Designing a nanobody against a TfoX N-terminal domain-containing protein

How can a few loops grip a surface built largely from beta strands? This site on a TfoX N-terminal domain-containing protein mixes methionines and aromatic rings with hydroxyls, backbone polar groups and lysines. A nanobody has to cover the oily parts while replacing the hydrogen bonds that polar groups lose when water leaves.

Target sequence: MPAPLPDYVTHSVELLSPLGAVRILRMFGGFGLYVDDVFMALVANEQLYLKADDTTRGRFEAAGCRPFVYEGGSKTVTMSYWTAPDDALESPALMLPWARLAFEAGLRARAAKTRTKRPPTRGKSSS

Starting nanobody: QVQLVESGGGLVQPGRSLRLSCAASGYEIDAFDTAWYRQAPGKQRELVASITDGGSTNYADSVKGRFTISRDNGKNTVYLQMNSLKPEDTAVYYCNVRLGNYWGQGTQVTVSS

Predicted complex (target, then binder):
Amino acid sequence: MPAPLPDYVTHSVELLSPLGAVRILRMFGGFGLYVDDVFMALVANEQLYLKADDTTRGRFEAAGCRPFVYEGGSKTVTMSYWTAPDDALESPALMLPWARLAFEAGLRARAAKTRTKRPPTRGKSSS
Amino acid sequence: QVQLVESGGGLVQPGRSLRLSCAASGYEIDAFDTAWYRQAPGKQRELVASITDGGSTNYADSVKGRFTISRDNGKNTVYLQMNSLKPEDTAVYYCNVRLGNYWGQGTQVTVSS
Repeated sequence: MPAPLPDYVTHSVELLSPLGAVRILRMFGGFGLYVDDVFMALVANEQLYLKADDTTRGRFEAAGCRPFVYEGGSKTVTMSYWTAPDDALESPALMLPWARLAFEAGLRARAAKTRTKRPPTRGKSSS
Repeated sequence: QVQLVESGGGLVQPGRSLRLSCAASGYEIDAFDTAWYRQAPGKQRELVASITDGGSTNYADSVKGRFTISRDNGKNTVYLQMNSLKPEDTAVYYCNVRLGNYWGQGTQVTVSS
């Protein structure tokens, strides 16, 4: 039977809810979060991480945020997900600027994949 | 609900190739980083190759130039193309989504001279 969501997950959903409709993906080691079907956040080790990319990484770094890292043999691997500043965890309003950066990074990643696909004859694919 | 199923392992001679598949169900394979790990008997599990949600790849030094990780979103599958196989590549290979502490049964690769 699926367990109830932990409070830190429901809190994360609440923090993201002003941005759009949040959908939760239950994973064995954590949770993935979609906003308006854009994958843009994850919860692991009871911590919310927001998607970043080359355009936005500097904002997270300048604010003292930390990337999600995991051990990969002899190397530490950094995923493109970062914590938000601690004060952003206090309310959806404080989280929103950070959540928007994550959503935009998710949209850019989607657009990059579409751009690299071979288009049909008219140069558009349904999406 | 999330499942990852590894396949494509086998017994091969050195210098030959194998292609491993990691088929995902319950989520879109490009939502997270996906990685191949391997574990030889008596050794620690090690990262072999990874592909990010955006498609960037990373490889362990021991496999660079020989292994290629790729993703087919239409089939919801990540692949590991293993060329120029060596006996030291012998291991159980596991597919892992980065959020997952999921290490299924894996697929055995044995390279025997």

All structures and binding effects here come from prediction, not measurement. Numbering is sequential along each chain, with no antibody scheme. Each round makes one or more swaps in the working design, the best nanobody so far, whose binding loops are CDR1, CDR2 and CDR3.

1. Q: What effect does F32Y, in CDR1, have on binding? A: A very unfavourable one, by prediction. The binder's Phe32 rests against the target's Leu25, Met27 and Phe39, whereas the tyrosine variant cannot be placed reliably. Plausibly, this oily patch offers the added hydroxyl nothing in exchange for its water. Phe32 stays.

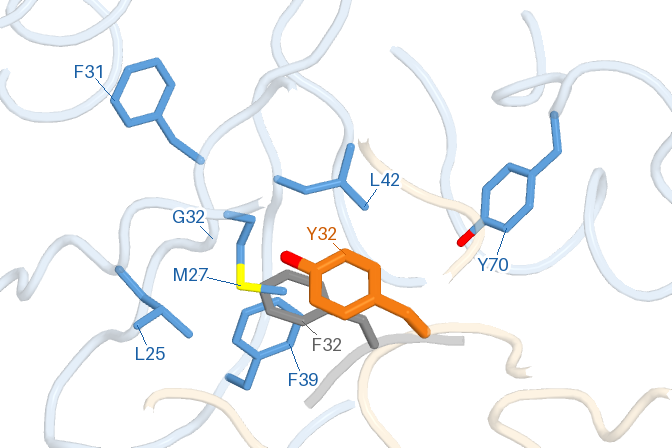
F32Y, with the old side chain in gray, the new in orange, and target residues including Leu25, Met27 and Phe39 in blue. In every panel, a dashed line is a polar contact in that particular model; the description keeps to bonds found in a majority of the models.

2. Q: If built, would the CDR3 variant L99H beat the working design? A: Probably not; it is predicted to fall short. Leu99 touches the target's Met27 and Leu42. Histidine keeps Leu42 but trades Met27 for Phe68 as the binder shifts. A polar ring may suit these nonpolar neighbours less well, and leucine is kept.

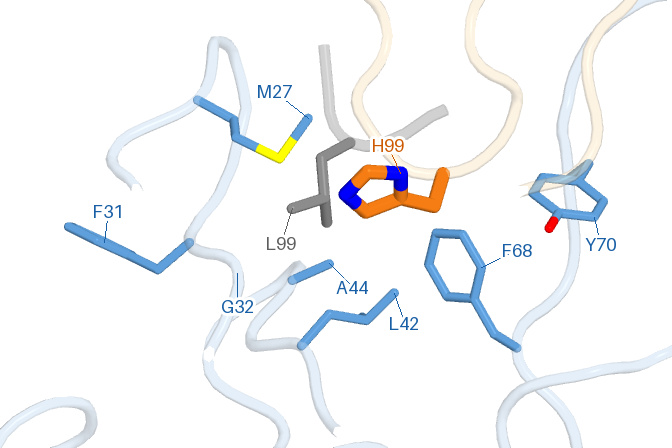
L99H among the target's Met27, Leu42 and Phe68.

3. Q: How does G100L, in CDR3, alter recognition of the target? A: Predicted recognition worsens. Gly100 only grazes the target's Gly29. Leucine reaches the target's Met27, but the binder moves, so the rearrangement may cost more than the new contact returns. The swap is dropped.

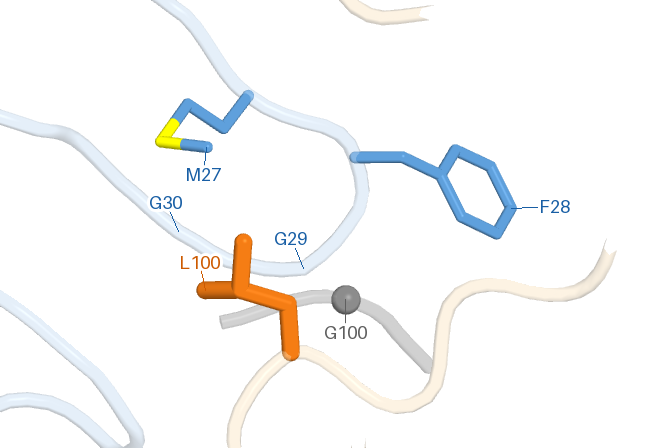
G100L beside the target's Met27, Phe28 and Gly29.

4. Q: Is E28W, in CDR1, likely to reinforce the interaction? A: No, it is expected to undermine it badly. Glu28 just brushes the target's Tyr34, and with tryptophan no dependable complex emerges. So faint a contact does not explain the loss, though added bulk or lost charge could matter. Glu28 remains.

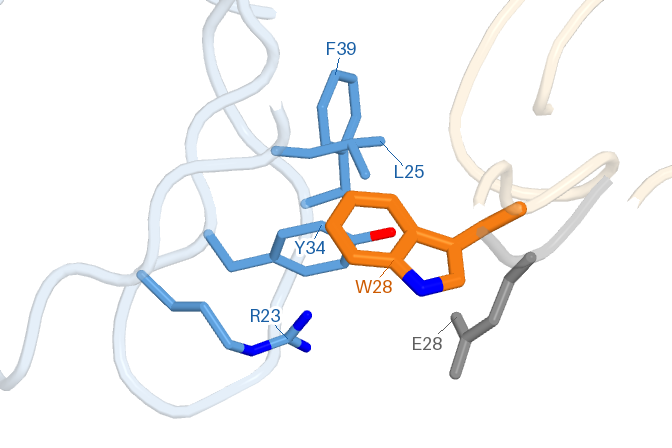
E28W laid onto the earlier pose, near the target's Arg23, Leu25 and Tyr34.

5. Q: How should we characterise N101L, in CDR3? A: As strongly unfavourable for computed binding. Asn101 scarcely meets the target's Phe28, and the leucine variant finds no convincing placement. The contacts leave the cause open, but a nearby aromatic ring is evidently not reason enough to add a greasy side chain. Asparagine stays.

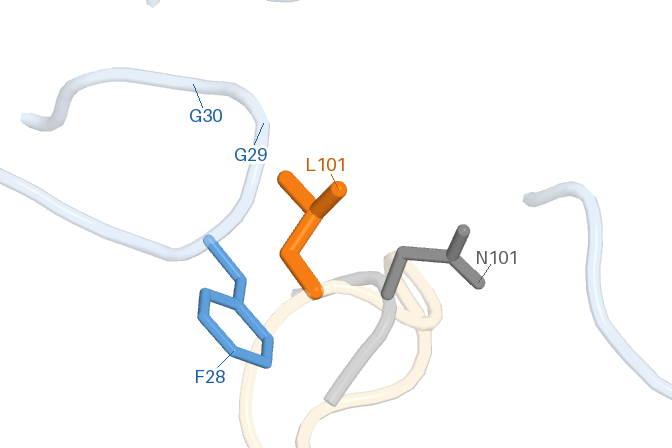
N101L near the target's Phe28, Gly29 and Gly30.

6. Q: Would a nanobody carrying D30H, in CDR1, outdo the working design? A: Probably not; they are predicted to be about even. Asp30 forms a salt bridge with the target's Lys113. Histidine leans on the target's Ala109 instead, and the binder shifts, bringing its Tyr102 against the target's Met27. These gains may offset the lost charge pair. Asp30 is retained.

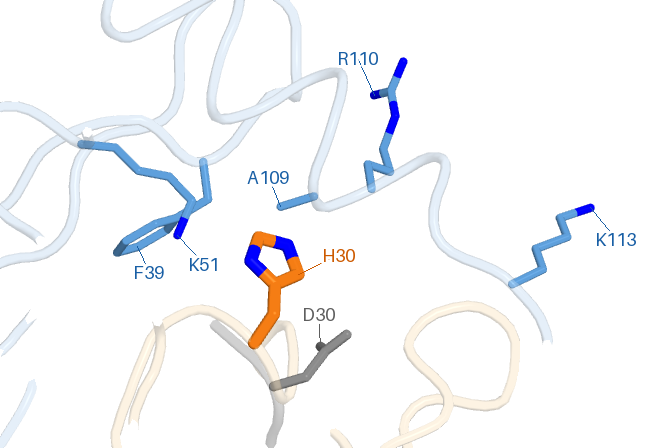
D30H beside the target's Ala109 and Lys113.

7. Q: What does D33V, in CDR1, do to recognition? A: Modelled recognition improves. Asp33 lies against the target's Met79, while valine touches both Met79 and Tyr70. Covering these side chains is probably easier without a charge to dehydrate. Elsewhere, the binder's Glu28 gains a hydrogen bond to target Tyr34, and its Asp53 meets target Met79 while giving up a salt bridge to Lys51. Despite further lost contacts with target Leu42 and Phe28, D33V enters the working design.

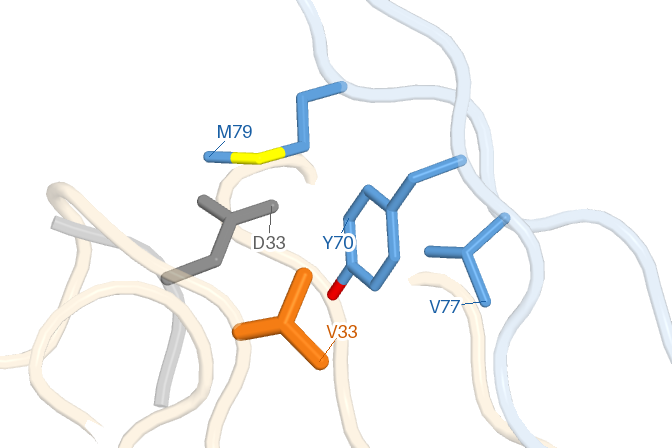
D33V with the target's Tyr70, Val77 and Met79.

8. Q: Should we expect Y102H, in CDR3, to strengthen the interaction? A: No, the prediction leaves it much as it is. Tyr102 now has no consistent partner. Histidine reaches the target's Phe28, and the binder's Phe32 picks up target Met79, yet the extra contacts bring no clear benefit. The swap is not adopted.

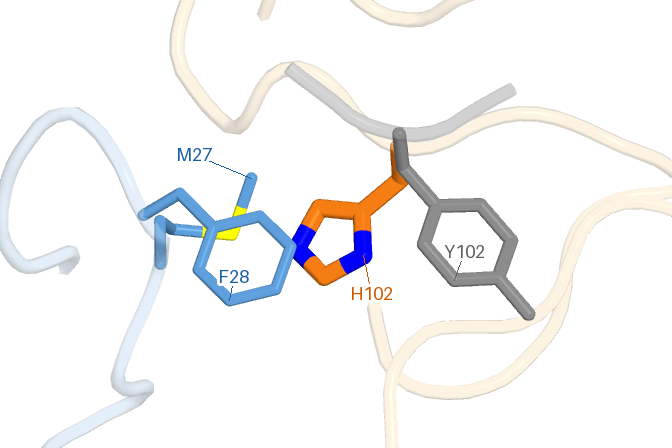
Y102H near the target's Met27 and Phe28.

9. Q: What is the effect of R98Q, in CDR3? A: Favourable: predicted binding improves. Arg98 lies along the target's Tyr70, and glutamine preserves that contact while adding a hydrogen bond to the same residue. A shorter, neutral amide seems well matched to tyrosine, which offers both a ring and polar atoms. R98Q is carried forward with D33V.

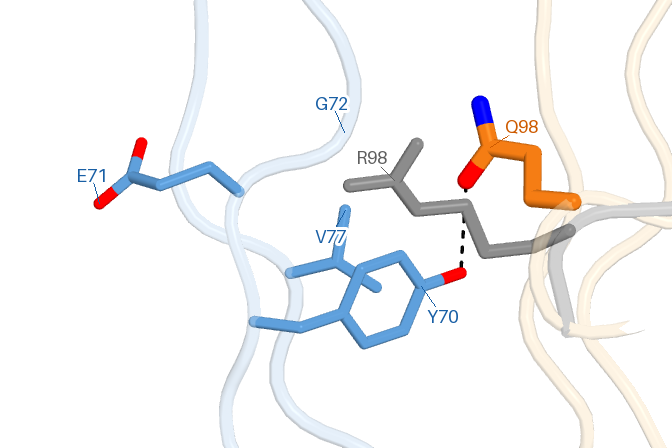
R98Q beside the target's Tyr70, Gly72 and Val77.

10. Q: Supposing we built N101Q, would it bind better than the working design? A: Probably not; it is computed to bind less well. Asn101 by now sits against the target's Phe28, as does glutamine. The binder's Phe32 gains target Met79, but its Tyr102 loses a recently acquired hydrogen bond to the backbone of target Arg26. One extra methylene may unsettle this end of CDR3, and Asn101 is kept.

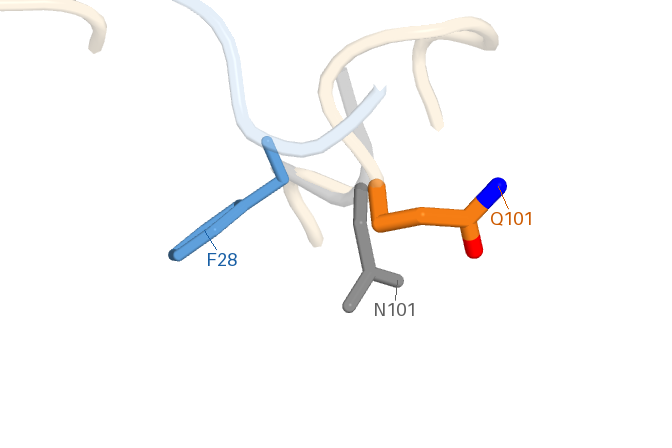
N101Q next to the target's Phe28.

11. Q: How does recognition respond to V33G? A: It worsens in the prediction. Valine spans the target's Tyr70 and Met79, whereas glycine hardly reaches Met79. The binder's Gln98 also loses its hydrogen bond, and new contacts with target Leu25, Met27 and Lys113 do not compensate. This suggests that valine contributes through its own nonpolar bulk, beyond simply removing a charge. Val33 stays.

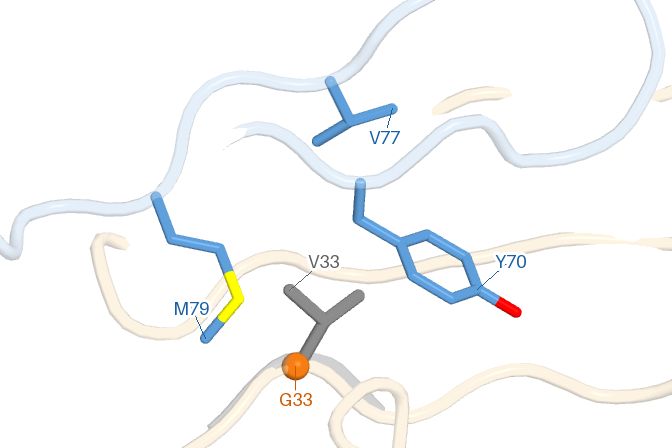
V33G with the target's Tyr70, Val77 and Met79.

12. Q: Is the interaction likely to be reinforced by E28G/D30K/Q98R? A: No, it is predicted to be severely undermined. The original residues make hydrogen bonds to the target's Tyr34 and Tyr70 and the salt bridge to its Lys113. The variant has no trustworthy bound arrangement. All three swaps make the binder more positive, so repulsion from Lys113 is plausible, but none can be blamed alone. None is kept.

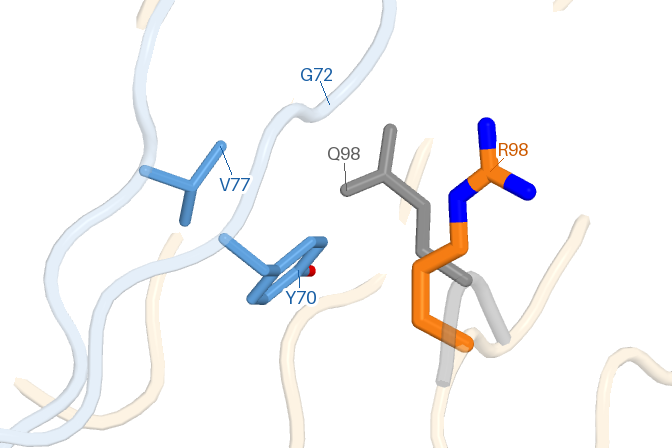
Q98R laid onto the earlier pose, with the target's Tyr70, Gly72 and Val77.

13. Q: How would you characterise F32M/G100W/Y102H, spanning CDR1 and CDR3? A: Favourable: computed binding improves. Trp100 takes over the target's Leu25, Met27 and Phe39 from the binder's Phe32, while Met32 settles on target Met79. His102 loses the tyrosine's hydrogen bond to target Arg26 and only skims Met27. The binder's Val2, Val33 and Gln98 gain target Met27, Val77 and Gly72, respectively. The loops appear to divide the oily surface more effectively, though no single swap can claim the credit. All three join the working design.

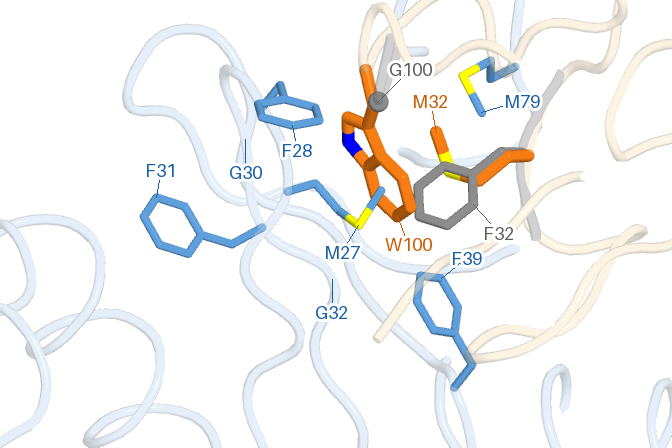
G100W and F32M among the target's Met27, Phe39 and Met79.

14. Q: Would D30G/A31N/D53E, in CDR1 and CDR2, beat the working design? A: Probably not; it is predicted to fall far short. Gly30 forfeits the salt bridge to target Lys113, although Asn31 hydrogen-bonds to that lysine and keeps alanine's contacts. Glu53 still bonds to target Ser80 but leaves Met79. The binder shifts, gaining some packing but losing its hydrogen bonds to target Tyr34 and Tyr70. Those losses may outweigh the gains, and the whole set is discarded.

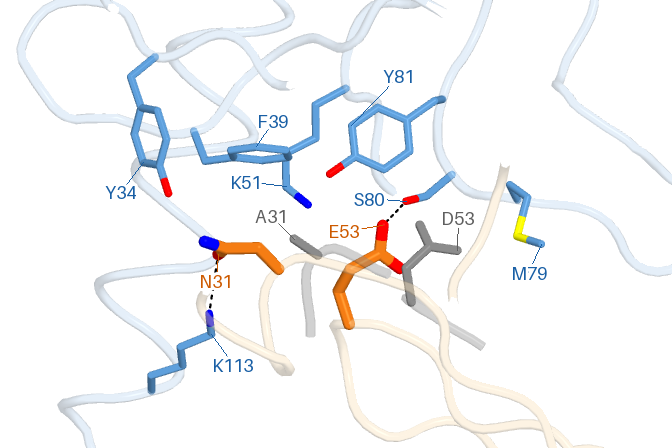
D53E and A31N with the target's Phe39, Ser80, Tyr81 and Lys113.

15. Q: How does Q98F change recognition? A: Modelled recognition worsens sharply. Phenylalanine still touches the target's Tyr70 and exchanges Gly72 for Val77, but it cannot make glutamine's hydrogen bond. Packing against target Leu25, Met27 and Tyr34 also thins. Together with round 9, this suggests that a well-placed amide matters more here than contact alone. Gln98 remains.

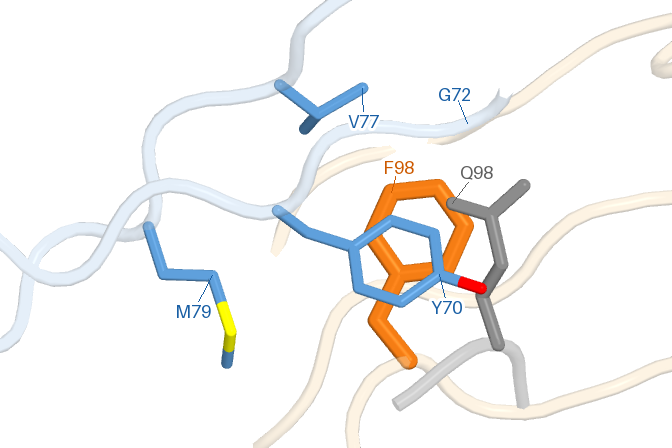
Q98F beside the target's Tyr70, Gly72 and Val77.

16. Q: Is G26D/A31G/N101P likely to firm up the interaction? A: No, it is expected to weaken it greatly. The binder's Gly26 and Asn101 make only glancing contacts, but its Ala31 sits on target Phe39 and makes a backbone hydrogen bond to target Tyr81. The variant cannot be positioned with confidence. Losing alanine's methyl or changing the loops' flexibility could be responsible; the causes cannot be separated. The working design stands.

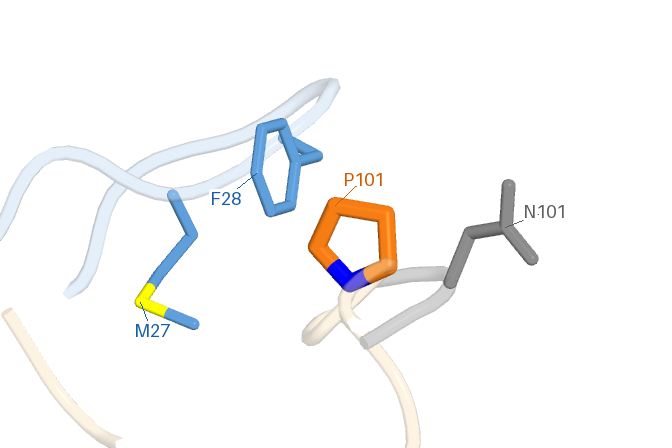
N101P laid onto the earlier pose, near the target's Met27 and Phe28.

17. Q: What effect does T52R, in CDR2, have? A: An unfavourable one: predicted binding suffers. Thr52 lightly brushes the target's Val77 and Thr78. Arginine presses on Val77, but the binder's Val33 loses that same partner and its Asp53 loses target Tyr81. The long side chain seems to displace useful neighbours, and threonine is retained.

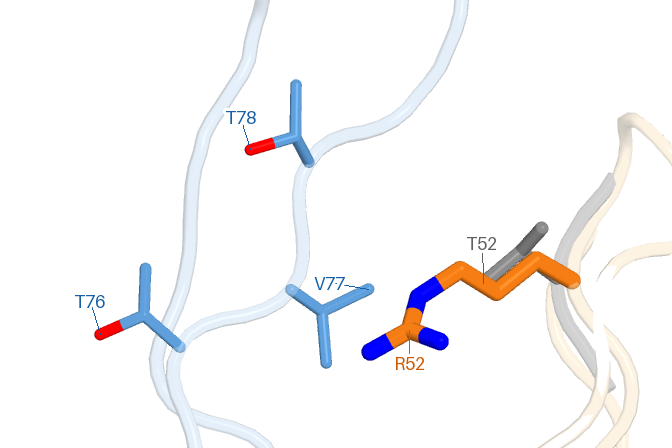
T52R beside the target's Thr76, Val77 and Thr78.

18. Q: If E28K/D53Q/W100L were made, would it surpass the working design? A: Probably not; its predicted binding is far poorer. The nanobody sits in a different orientation. Lys28 has no lasting partner in place of target Tyr34, and Gln53 moves from target Met79, Ser80 and Tyr81 to Tyr70 and Gly72. Leu100 leaves the oily patch for a backbone hydrogen bond to target Lys113. With all three loops changed, blame cannot be apportioned, and the set is dropped.

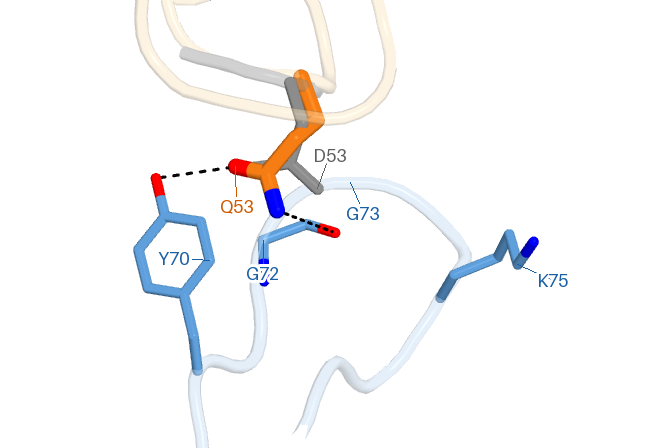
D53Q with the old binder laid onto the new pose, near the target's Tyr70 and Gly72.

19. Q: How does D53T alter recognition? A: Predicted recognition becomes far worse. Asp53 nestles against the target's Met79 and Tyr81 and hydrogen-bonds to the backbone of its Ser80, while the threonine variant yields no reliable complex. A neutral side chain that branches close to the backbone probably cannot reproduce the carboxylate's geometry. Asp53 stays.

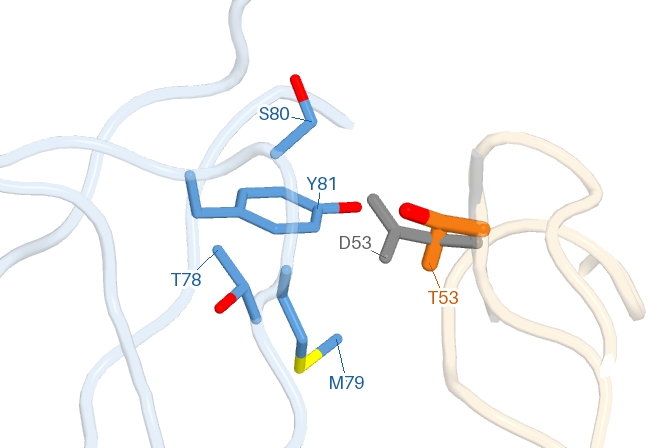
D53T laid onto the earlier pose, with the target's Met79, Ser80 and Tyr81.

The best design overall comes from round 13 and carries F32M/D33V/R98Q/G100W/Y102H. It is predicted to bind far better than the start, with a confidently modelled interface.

Final sequence: QVQLVESGGGLVQPGRSLRLSCAASGYEIDAMVTAWYRQAPGKQRELVASITDGGSTNYADSVKGRFTISRDNGKNTVYLQMNSLKPEDTAVYYCNVQLWNHWGQGTQVTVSS

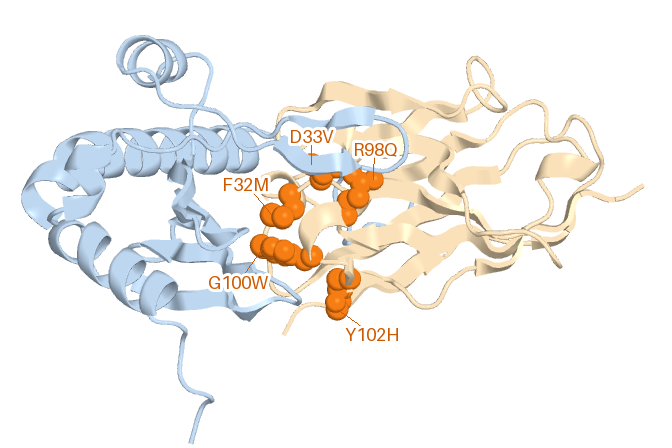
The final complex, with the target in pale blue, the binder in pale orange and the side chains that differ from the start as orange spheres.

What, then, does this target want? The predictions favour nonpolar cover over two patches. The target's Leu25, Met27 and Phe39 take a large aromatic side chain, here the binder's Trp100, flanked by framework Val2. That tryptophan is supported only in combination with Met32 and His102. The target's Phe68, Tyr70, Val77 and Met79 take uncharged, oily side chains, supplied by the binder's Met32, Val33 and Leu99.

Around these patches, the predictions favour closely fitted polar groups, most clearly the binder's Gln98 for target Tyr70 and its Asp53 for the backbone of target Ser80. The binder's Glu28 pairs with target Tyr34, and its small Ala31 fits by target Phe39 and Tyr81. Its Asp30 meets target Lys113, though histidine does about as well in the starting design.

The predictions argue against tyrosine at binder position 32, aspartate or glycine at 33, histidine at 99, leucine at 100, bulky replacements at 28, 52 and 98, and the tested departures from Asp53 and Asn101. They tend to favour a new contact only when it is worth more than the contacts it disturbs.